An arginine sits on a helix of the bacterial DUF4160 domain-containing protein, beside a patch of leucines and a phenylalanine. A starting nanobody was modelled against this surface, and each variant added mutations to the best design so far, the current lead. Every verdict on binding here came from a prediction about the interface, and the structures too were computed rather than measured.

Target: MRLVKEIPHPHYLIQVHEYNGKYLLKITLDNYEQTFKIPVSDVVDLEQFTSRLSHEFWASCLKRFLTMREDYVQLINSQIP

Starting nanobody: QVQLQESGGGLVQPGGSLRLSCAASGLTSNIVAMGWFRQAPGKEREFVAMIMSDSDDTDYADSVKGRFTISRDNGKNTVYLQMDSLKPEDTAVYYCAAVQIKKTGGQPYLALPSWGQGTQVTVSS

Computed backbone of the complex, before any changes:
């Protein structure tokens, strides 16, 4: 697995890795990570592709992180004696 | 710390309208989204609507789409929930929530939500 790009963001750690014919777009916040596995053949130009990741895309990531936290909290609370 | 103050609840007839307000104060710079949840007696708290702090991006529960509108005051940490075409099913305590991303040792983390005290909305003939 090779790190090929980092994308600046005020809140997320955003990295693109290359592995086994795919780009792995990894978006990390807190204990949660979202990964998009994108065939290299679907990407003409990585710089152009990543420049299209819009404010709306990052807002969608936040919505998913909030759902992940909700599920995590429920899972942890099921352990309370 | 963030404090949230809700207002605007009340009793209204079916088909009526209410507008809820929520003002955030304190350390508001880390707020990335604000929204509304509701809890009817004997039920779990459910998501209603959310607005992103840095944009006009909004999201709504399916049950309120087309009837409720979330908005934000210009340059302020106050959000509004305009509730139109109210139904008895909308009866609940409505809570304002603020989503914060904070840092510990330079590392971002998703803080537990800040909650308001709640405001009662009752839709009854």
């Amino acid at each position: 697995m090779r790190l090929v790009k980092e994308i600046p963001h005020p809140h997320y750690l955003i990295q693109v890795h290359e592995y086994n014919g795919k780009y792995l777009l990894k978006i990390t916040l807190d204990n949660y990570e979202q990964t998009f596995k994108i065939p290299v053949s679907d990407v003409v130009d990585l710089e152009q592709f990543t420049s299209r990741l819009s404010h709306e895309f990052w807002a969608s990531c936040l919505k998913r992180f909030l759902t992940m936290r909700e599920d995590y909290v429920q899972l942890i609370n099921s352990q309370i004696p | 710390q963030v404090q949230l103050q809700e207002s605007g609840g009340g009793l209204v007839q079916p088909g009526g309208s209410l507008r809820l307000s929520c003002a955030a104060s304190g350390l508001t710079s880390n707020i990335v989204a604000m929204g509304w949840f509701r809890q009817a007696p004997g039920k779990e708290r459910e998501f209603v609507a959310m607005i992103m702090s840095d944009s006009d991006d909004t999201d709504y529960a399916d049950s309120v789409k087309g009837r409720f509108t979330i908005s934000r005051d210009n340059g302020k940490n106050t959000v509004y929930l305009q509730m139109d075409s109210l139904k008895p099913e909308d009866t609940a305590v409505y809570y304002c929530a603020a989503v914060q991303i904070k840092k510990t040792g330079g590392q971002p983390y998703l803080a537990l939500p800040s909650w308001g005290q709640g405001t009662q909305v009752t839709v009854s003939s």

Residues are numbered sequentially along each chain, with no antibody scheme. At the start, the nanobody's CDR2 lay along the target's helical stretch from H55 to L66, and CDR1 touched target H11 and L62. CDR3 covered target H11, L29, D30, L66 and the arginine, R69.

K103R, in CDR3, came out level with the starting design in the prediction. The lysine had no stable partner, whereas the arginine hydrogen-bonded to the backbone of target P10. The extra bond brought no clear benefit, and the mutation was not kept.

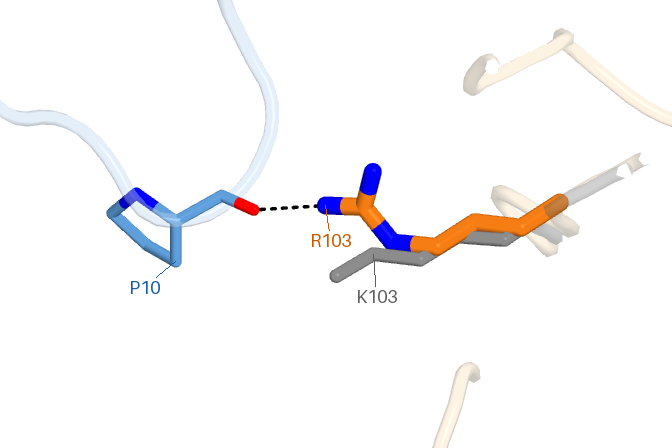
K103R beside target P10, with the old side chain in gray, the new one in orange and the target in blue. Each close-up shows one of several predicted models, with close polar atoms joined by dashes; the text counts only contacts that most of the models share.

T58D, in CDR2, was computed to be neutral and was also set aside. The threonine had grazed target K63, and the aspartate formed a backbone hydrogen bond with that residue. Despite their opposite charges, no salt bridge appeared.

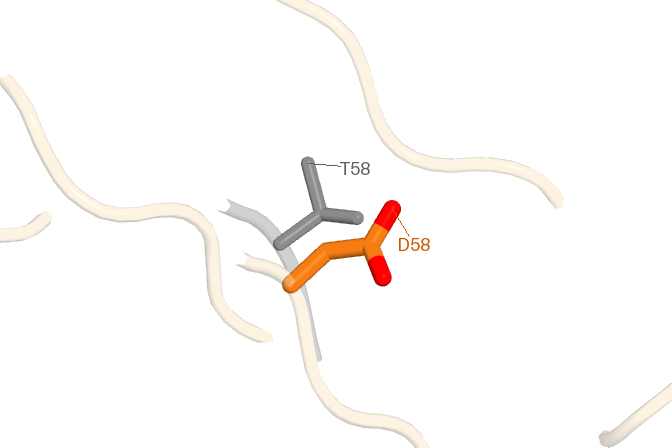
T58D, with no target residue near enough to be drawn.

Y109F+L110N came out far behind in the prediction. In the current lead's CDR3, Y109 rested against target D30, while L110 nestled among target L29, D30, L66 and R69 and made a backbone hydrogen bond to D30. The variant could not be placed reliably on the target. A polar asparagine among leucines seems a likelier cause than the missing tyrosine hydroxyl, though the two mutations were not separated.

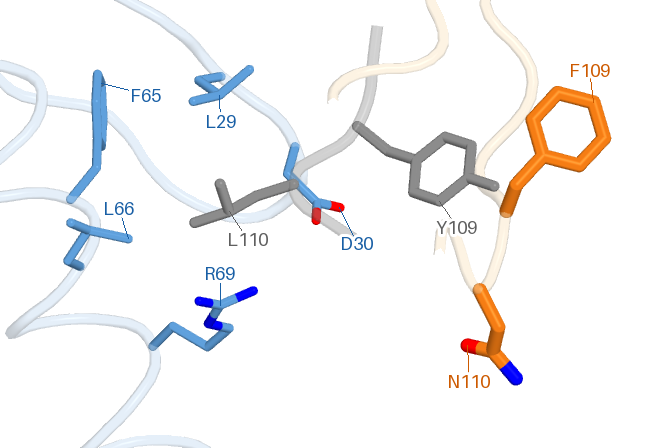
Y109F+L110N laid onto the earlier design's pose, with target L29, D30, F65, L66 and R69.

P108I+Y109H+L110F+A111T was computed to be strongly unfavorable. It rewrote a run of CDR3, from P108, which skimmed target H11, L29 and D30, to A111, which had a backbone hydrogen bond to target R69. No trustworthy binding geometry emerged. Phenylalanine kept position 110 hydrophobic but may have been too bulky, and removing the proline may have loosened the loop.

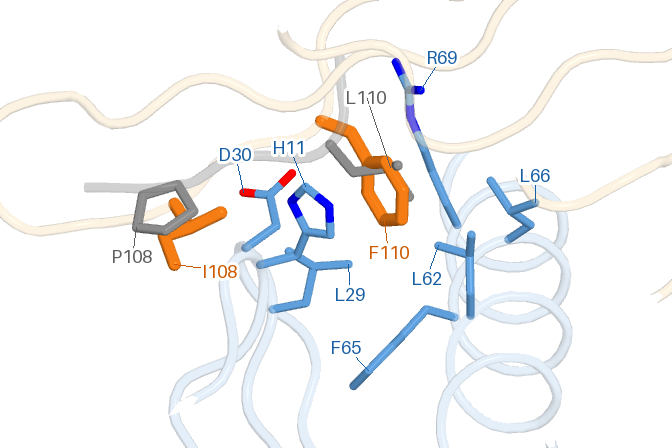
L110F and P108I among target H11, L29, D30, L62, F65, L66 and R69.

The prediction put D59Y+L110D far behind. CDR2's D59 had lain against target K63, and the variant's position was too uncertain to read new contacts. Burying a carboxylate is costly, so aspartate at 110 probably suited the target's leucines poorly. Losing the negative charge beside K63 could have contributed.

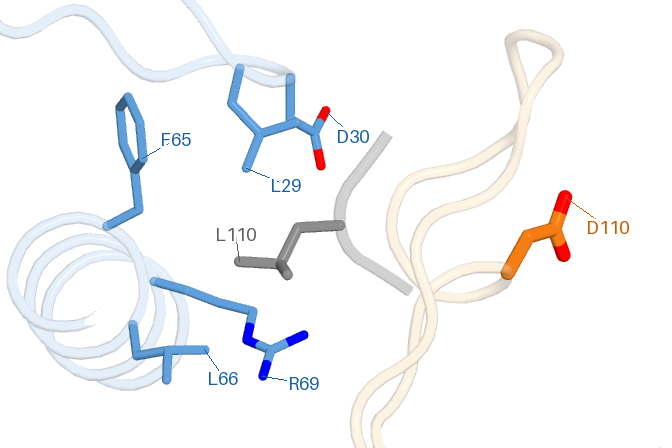
L110D superimposed on the earlier design's pose, near target L29, D30, F65, L66 and R69.

M50Q+L110K was computed to be unfavorable, leaving the starting design as the current lead. CDR2's M50 had touched target K63 and L66, so both mutations replaced hydrophobic neighbors of L66 with polar ones. The model settled on no dependable arrangement. Lysine at 110 might also have been repelled by target R69.

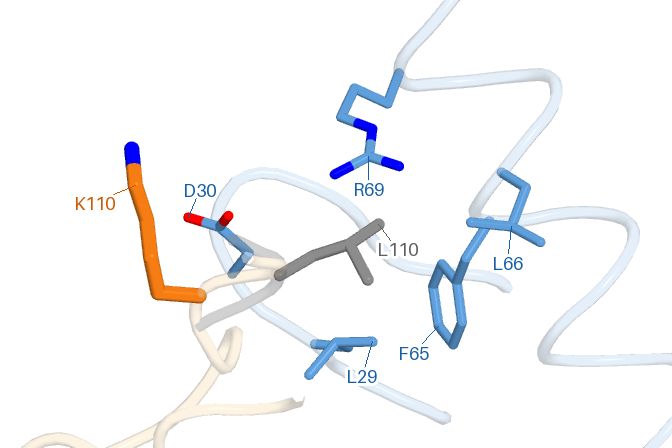
L110K placed on the earlier design's pose, with target L29, D30, F65, L66 and R69.

D57V came out ahead in the prediction and became the current lead. This CDR2 aspartate had touched target A59 while sitting close to the negative charge of target E56. Valine fitted against target H55, E56 and A59, plausibly trading repulsion for nonpolar contact. Elsewhere, framework F47 gained contact with target K63, and the binder's M50 lost target L66.

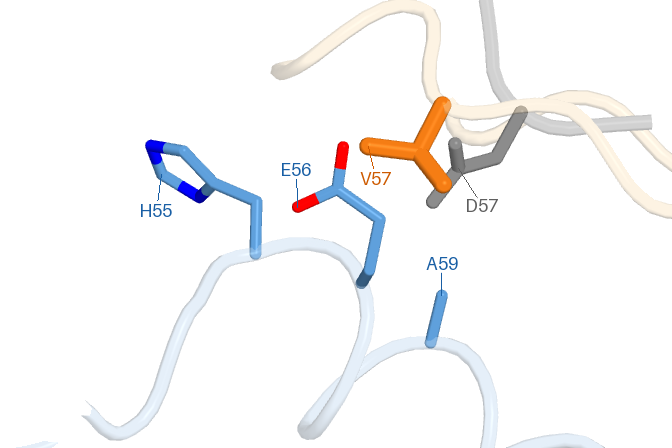
D57V next to target H55, E56 and A59.

V99I+L112N, in CDR3, was computed to be favorable, and both mutations were carried forward. V99 had contacted target L62 and L66, whereas isoleucine contacted only L66. Position 112 just brushed target R69 before and after. These local contacts do not explain the gain, though the binder's M50 now met target A59 and L62, suggesting that the interface had resettled.

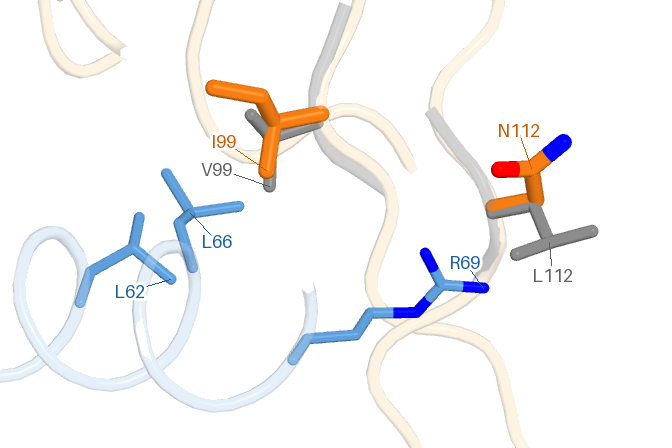
V99I+L112N with target L62, L66 and R69.

I101P+P113A fell far behind in the prediction. I101 had bridged target H11 and L29, while P113 only skirted target R69. The variant had no reliable placement. Proline restricts the backbone and lacks an amide hydrogen, so adding one and removing another may have reshaped CDR3, besides taking away the isoleucine's packing.

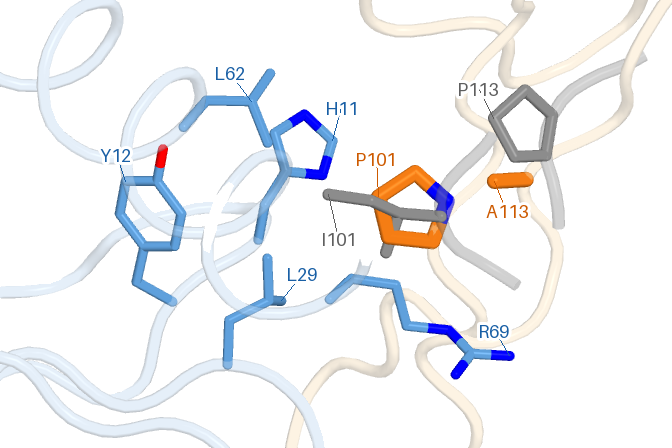
I101P+P113A with target H11, Y12, L29, L62 and R69.

V32A, in CDR1, was computed to be unfavorable. Valine had leaned on target H11, which the shorter alanine hardly reached. The binder's M50 also lost target A59 and L62, and its D59 stopped packing against target K63. In this design, the valine may have helped seat CDR2.

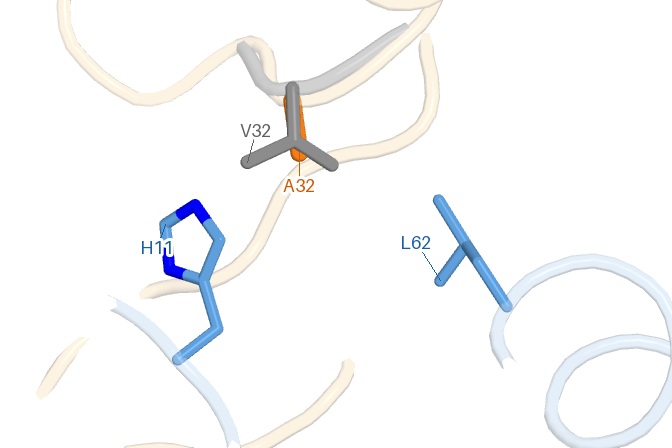
V32A beside target H11 and L62.

Q100E left the prediction essentially unchanged and was not adopted. Although this CDR3 position lay between two interface residues, neither glutamine nor glutamate made lasting contact with the target.

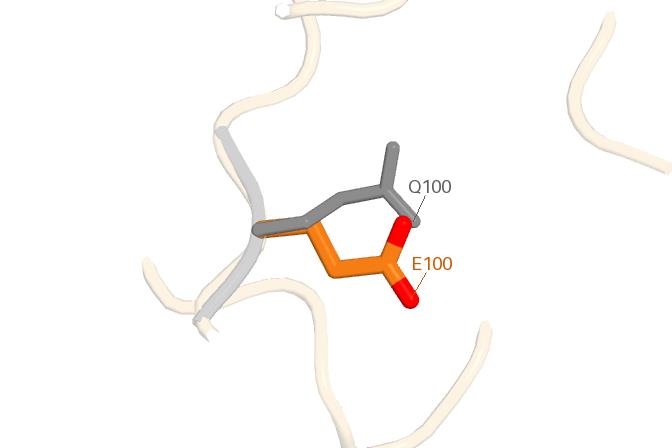
Q100E, with no target residue within drawing distance.

V57L+P108D+N112D+P113R came out behind in the prediction. In CDR3, D108 exchanged proline's contact with target L29 for hydrogen bonds to target H11 and the D30 backbone. D112 and R113 formed salt bridges with target R69 and E70, respectively. However, L57 lacked valine's contact with target A59, and the binder's F47 and M50 lost packing along the helix. The new polar links, which must compete with water, may not have repaid those losses.

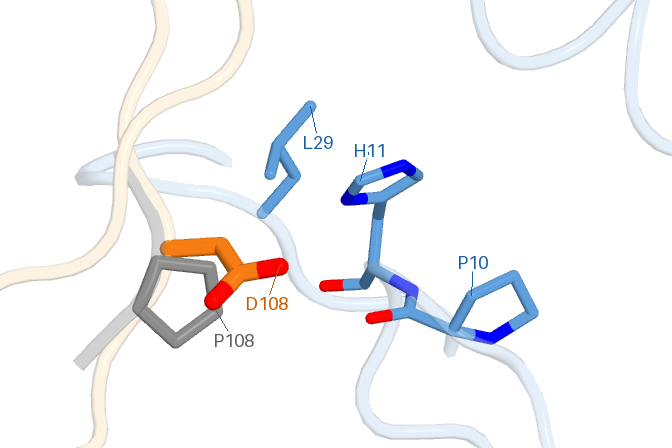
P108D near target P10, H11 and L29.

S55A+D59E+I101V+Y109W was computed to be unfavorable. In CDR2, alanine gave up serine's contact with target H55, and E59 touched target A59, S60 and K63 but lacked aspartate's salt bridge to K63. V101 and W109 kept their predecessors' partners. Among other shifts, the binder's P108 gained contacts while its L110 lost target F65. The missing salt bridge is one plausible cause among several.

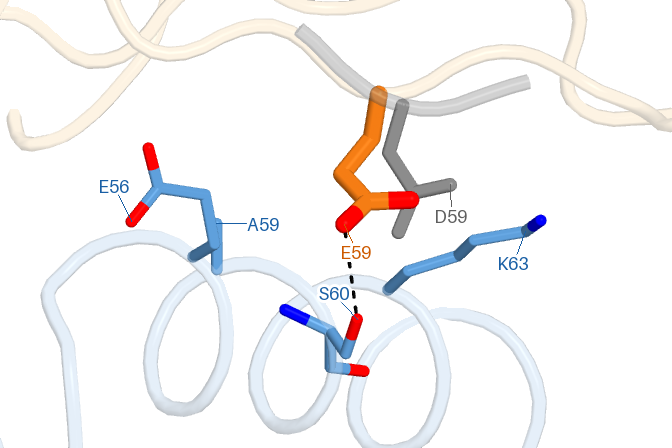
D59E with target E56, A59, S60 and K63.

S55E+K102P+A111P+N112E came out ahead in the prediction, and all four mutations entered the current lead. Binder positions 111 and 112 had been only glancing neighbors of target R69. Now P111 made a backbone hydrogen bond to it, and E112 formed a salt bridge. E55 still lay against target H55, position 102 stayed free of the target, and the binder's M50 lost target A59. Closer engagement of R69 is an appealing explanation, perhaps helped by prolines stiffening CDR3.

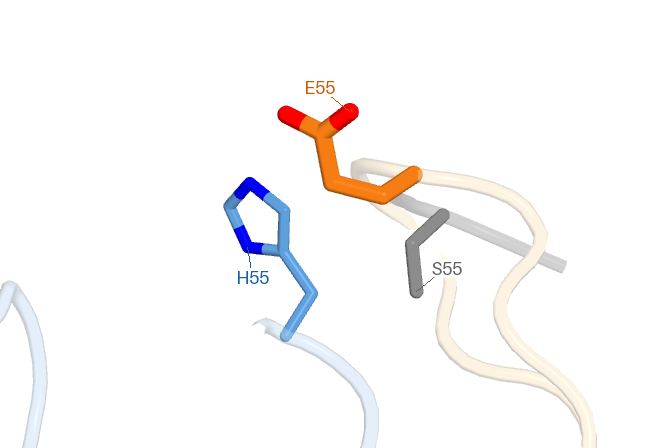
S55E against target H55.

E55S+D56G+V57T+P108S was computed to make little difference, so the current lead stayed. In CDR2, S55 and T57 preserved the contacts with target H55 and E56, and G56 remained unengaged. S108 added hydrogen bonds to the target backbone at H11 and D30. As with K103R, extra bonds to the target's loops came without a net gain.

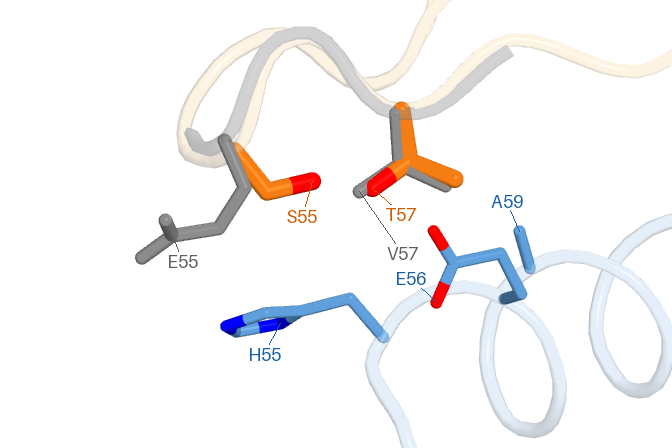
V57T and E55S alongside target H55, E56 and A59.

With E55D+I99V+I101L+P111S, the design dropped far behind in the prediction. V99 still met target L62 and L66, L101 still met target H11 and L29, and D55 hydrogen-bonded to target H55. The visible loss was proline's backbone hydrogen bond to target R69. The contacts hardly account for so large a drop, which may reflect side-chain fit or a more flexible CDR3.

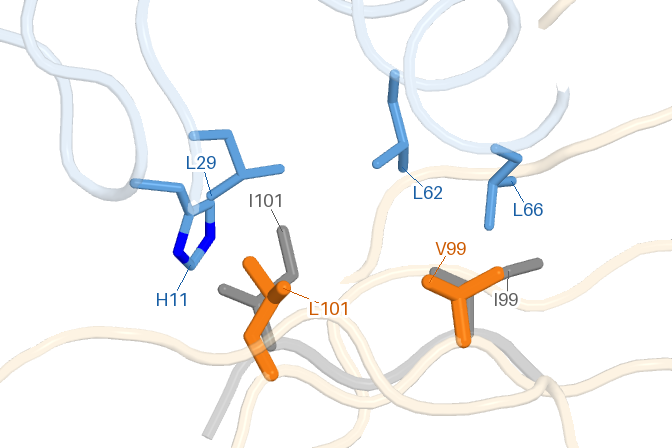
I101L and I99V with target H11, L29, L62 and L66.

V32A+E55S+V57T+P111L came out about even in the prediction and was not retained. S55 and T57 held the same partners as before, while L111 lost the backbone bond to target R69. This time A32 stayed in contact with target H11. Its earlier cost therefore seems to have depended on context, or was offset here.

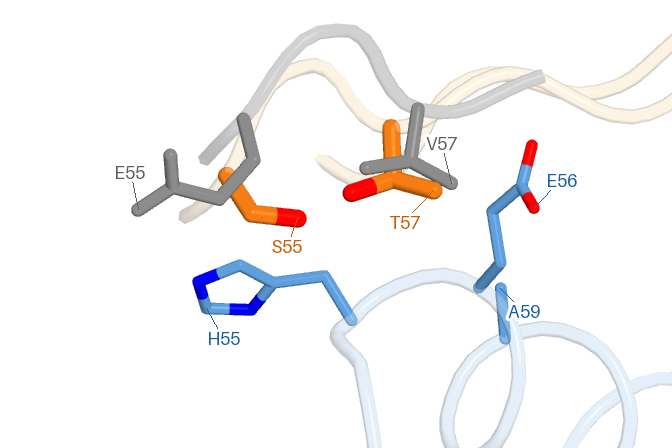
The V57T and E55S mutations with target H55, E56 and A59.

E112Y was computed to be strongly unfavorable. Tyrosine lay against target R69 but could not replace glutamate's salt bridge. The effect spread along CDR3: Y109 lost target D30, and L110 lost target F65 and L66. Because this mutation came alone, it suggests that E112 helped hold the loop over the hydrophobic patch, although tyrosine's bulk may also have interfered.

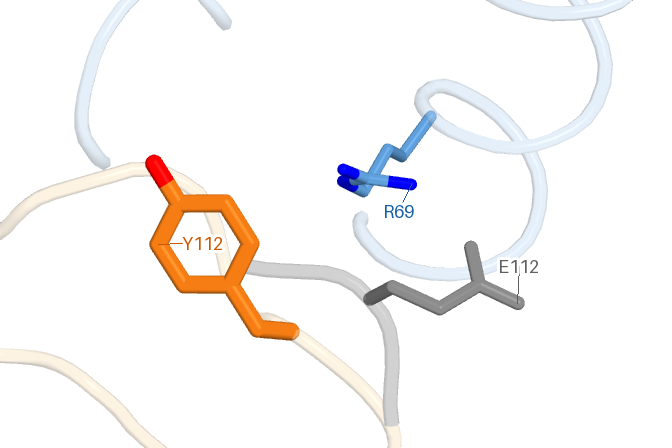
E112Y beside target R69.

V32T+L110P came out far behind in the prediction. V32 had touched target H11, while L110 had sat among target L29, F65, L66 and R69, with backbone hydrogen bonds to D30 and R69. No convincing complex was modelled for the variant. Proline probably disturbed both the packing and the backbone geometry, though threonine's share is unknown.

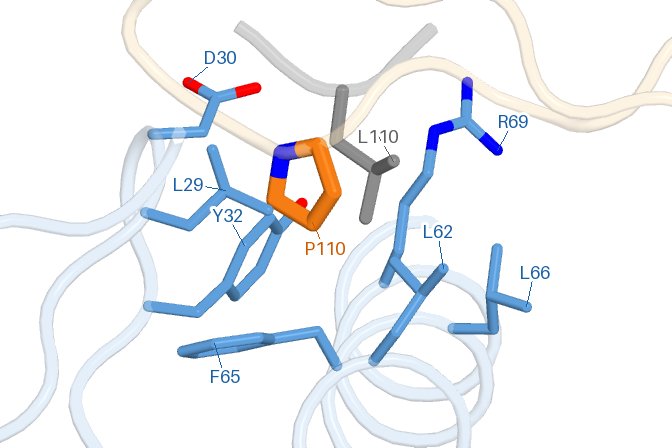
L110P overlaid on the earlier design's pose, with target L29, D30, Y32, L62, F65, L66 and R69.

The best design overall carried S55E+D57V+V99I+K102P+A111P+L112E, with position 112 having passed through asparagine. It came out far ahead of the starting nanobody in the prediction, and its interface was modelled with confidence.

Final nanobody: QVQLQESGGGLVQPGGSLRLSCAASGLTSNIVAMGWFRQAPGKEREFVAMIMSDEDVTDYADSVKGRFTISRDNGKNTVYLQMDSLKPEDTAVYYCAAIQIPKTGGQPYLPEPSWGQGTQVTVSS

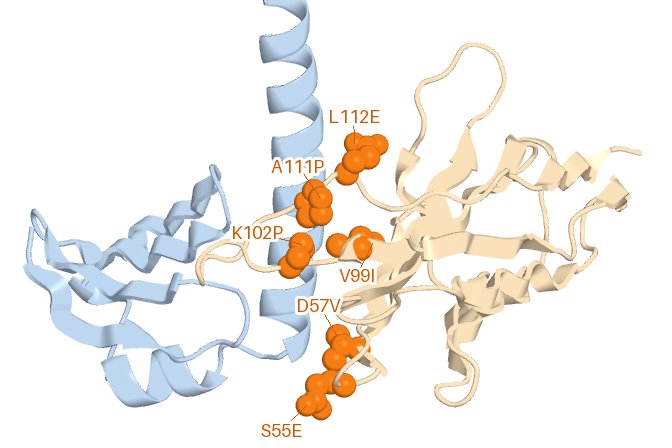
The whole final complex, with the target in pale blue, the binder in pale orange and the side chains that differ from the start as orange spheres.

Against this target, the predictions favored a CDR3 that laid aliphatic side chains over the hydrophobic patch: I99 on target L62 and L66, I101 on target H11 and L29, and L110 among target L29, F65 and L66. Next to these, they favored engaging target R69 through a backbone hydrogen bond at binder position 111 and a glutamate at 112. Along the helix, the preferred design used F47, M50 and M52 for packing and D59 for a salt bridge to target K63. Binder position 57 did best with a small, uncharged side chain, valine or, in combinations, threonine. Valine was the safer choice at 32, while 55 accommodated serine or glutamate.

The predictions argued against aspartate at binder position 57, beside target E56, and against tyrosine at 112. Every variant that replaced L110 or I101 also fell behind, though always with other mutations present, so both are best preserved. Extra hydrogen bonds and salt bridges were no guarantee of progress: the predictions favored designs that kept their hydrophobic packing while matching the charges around it.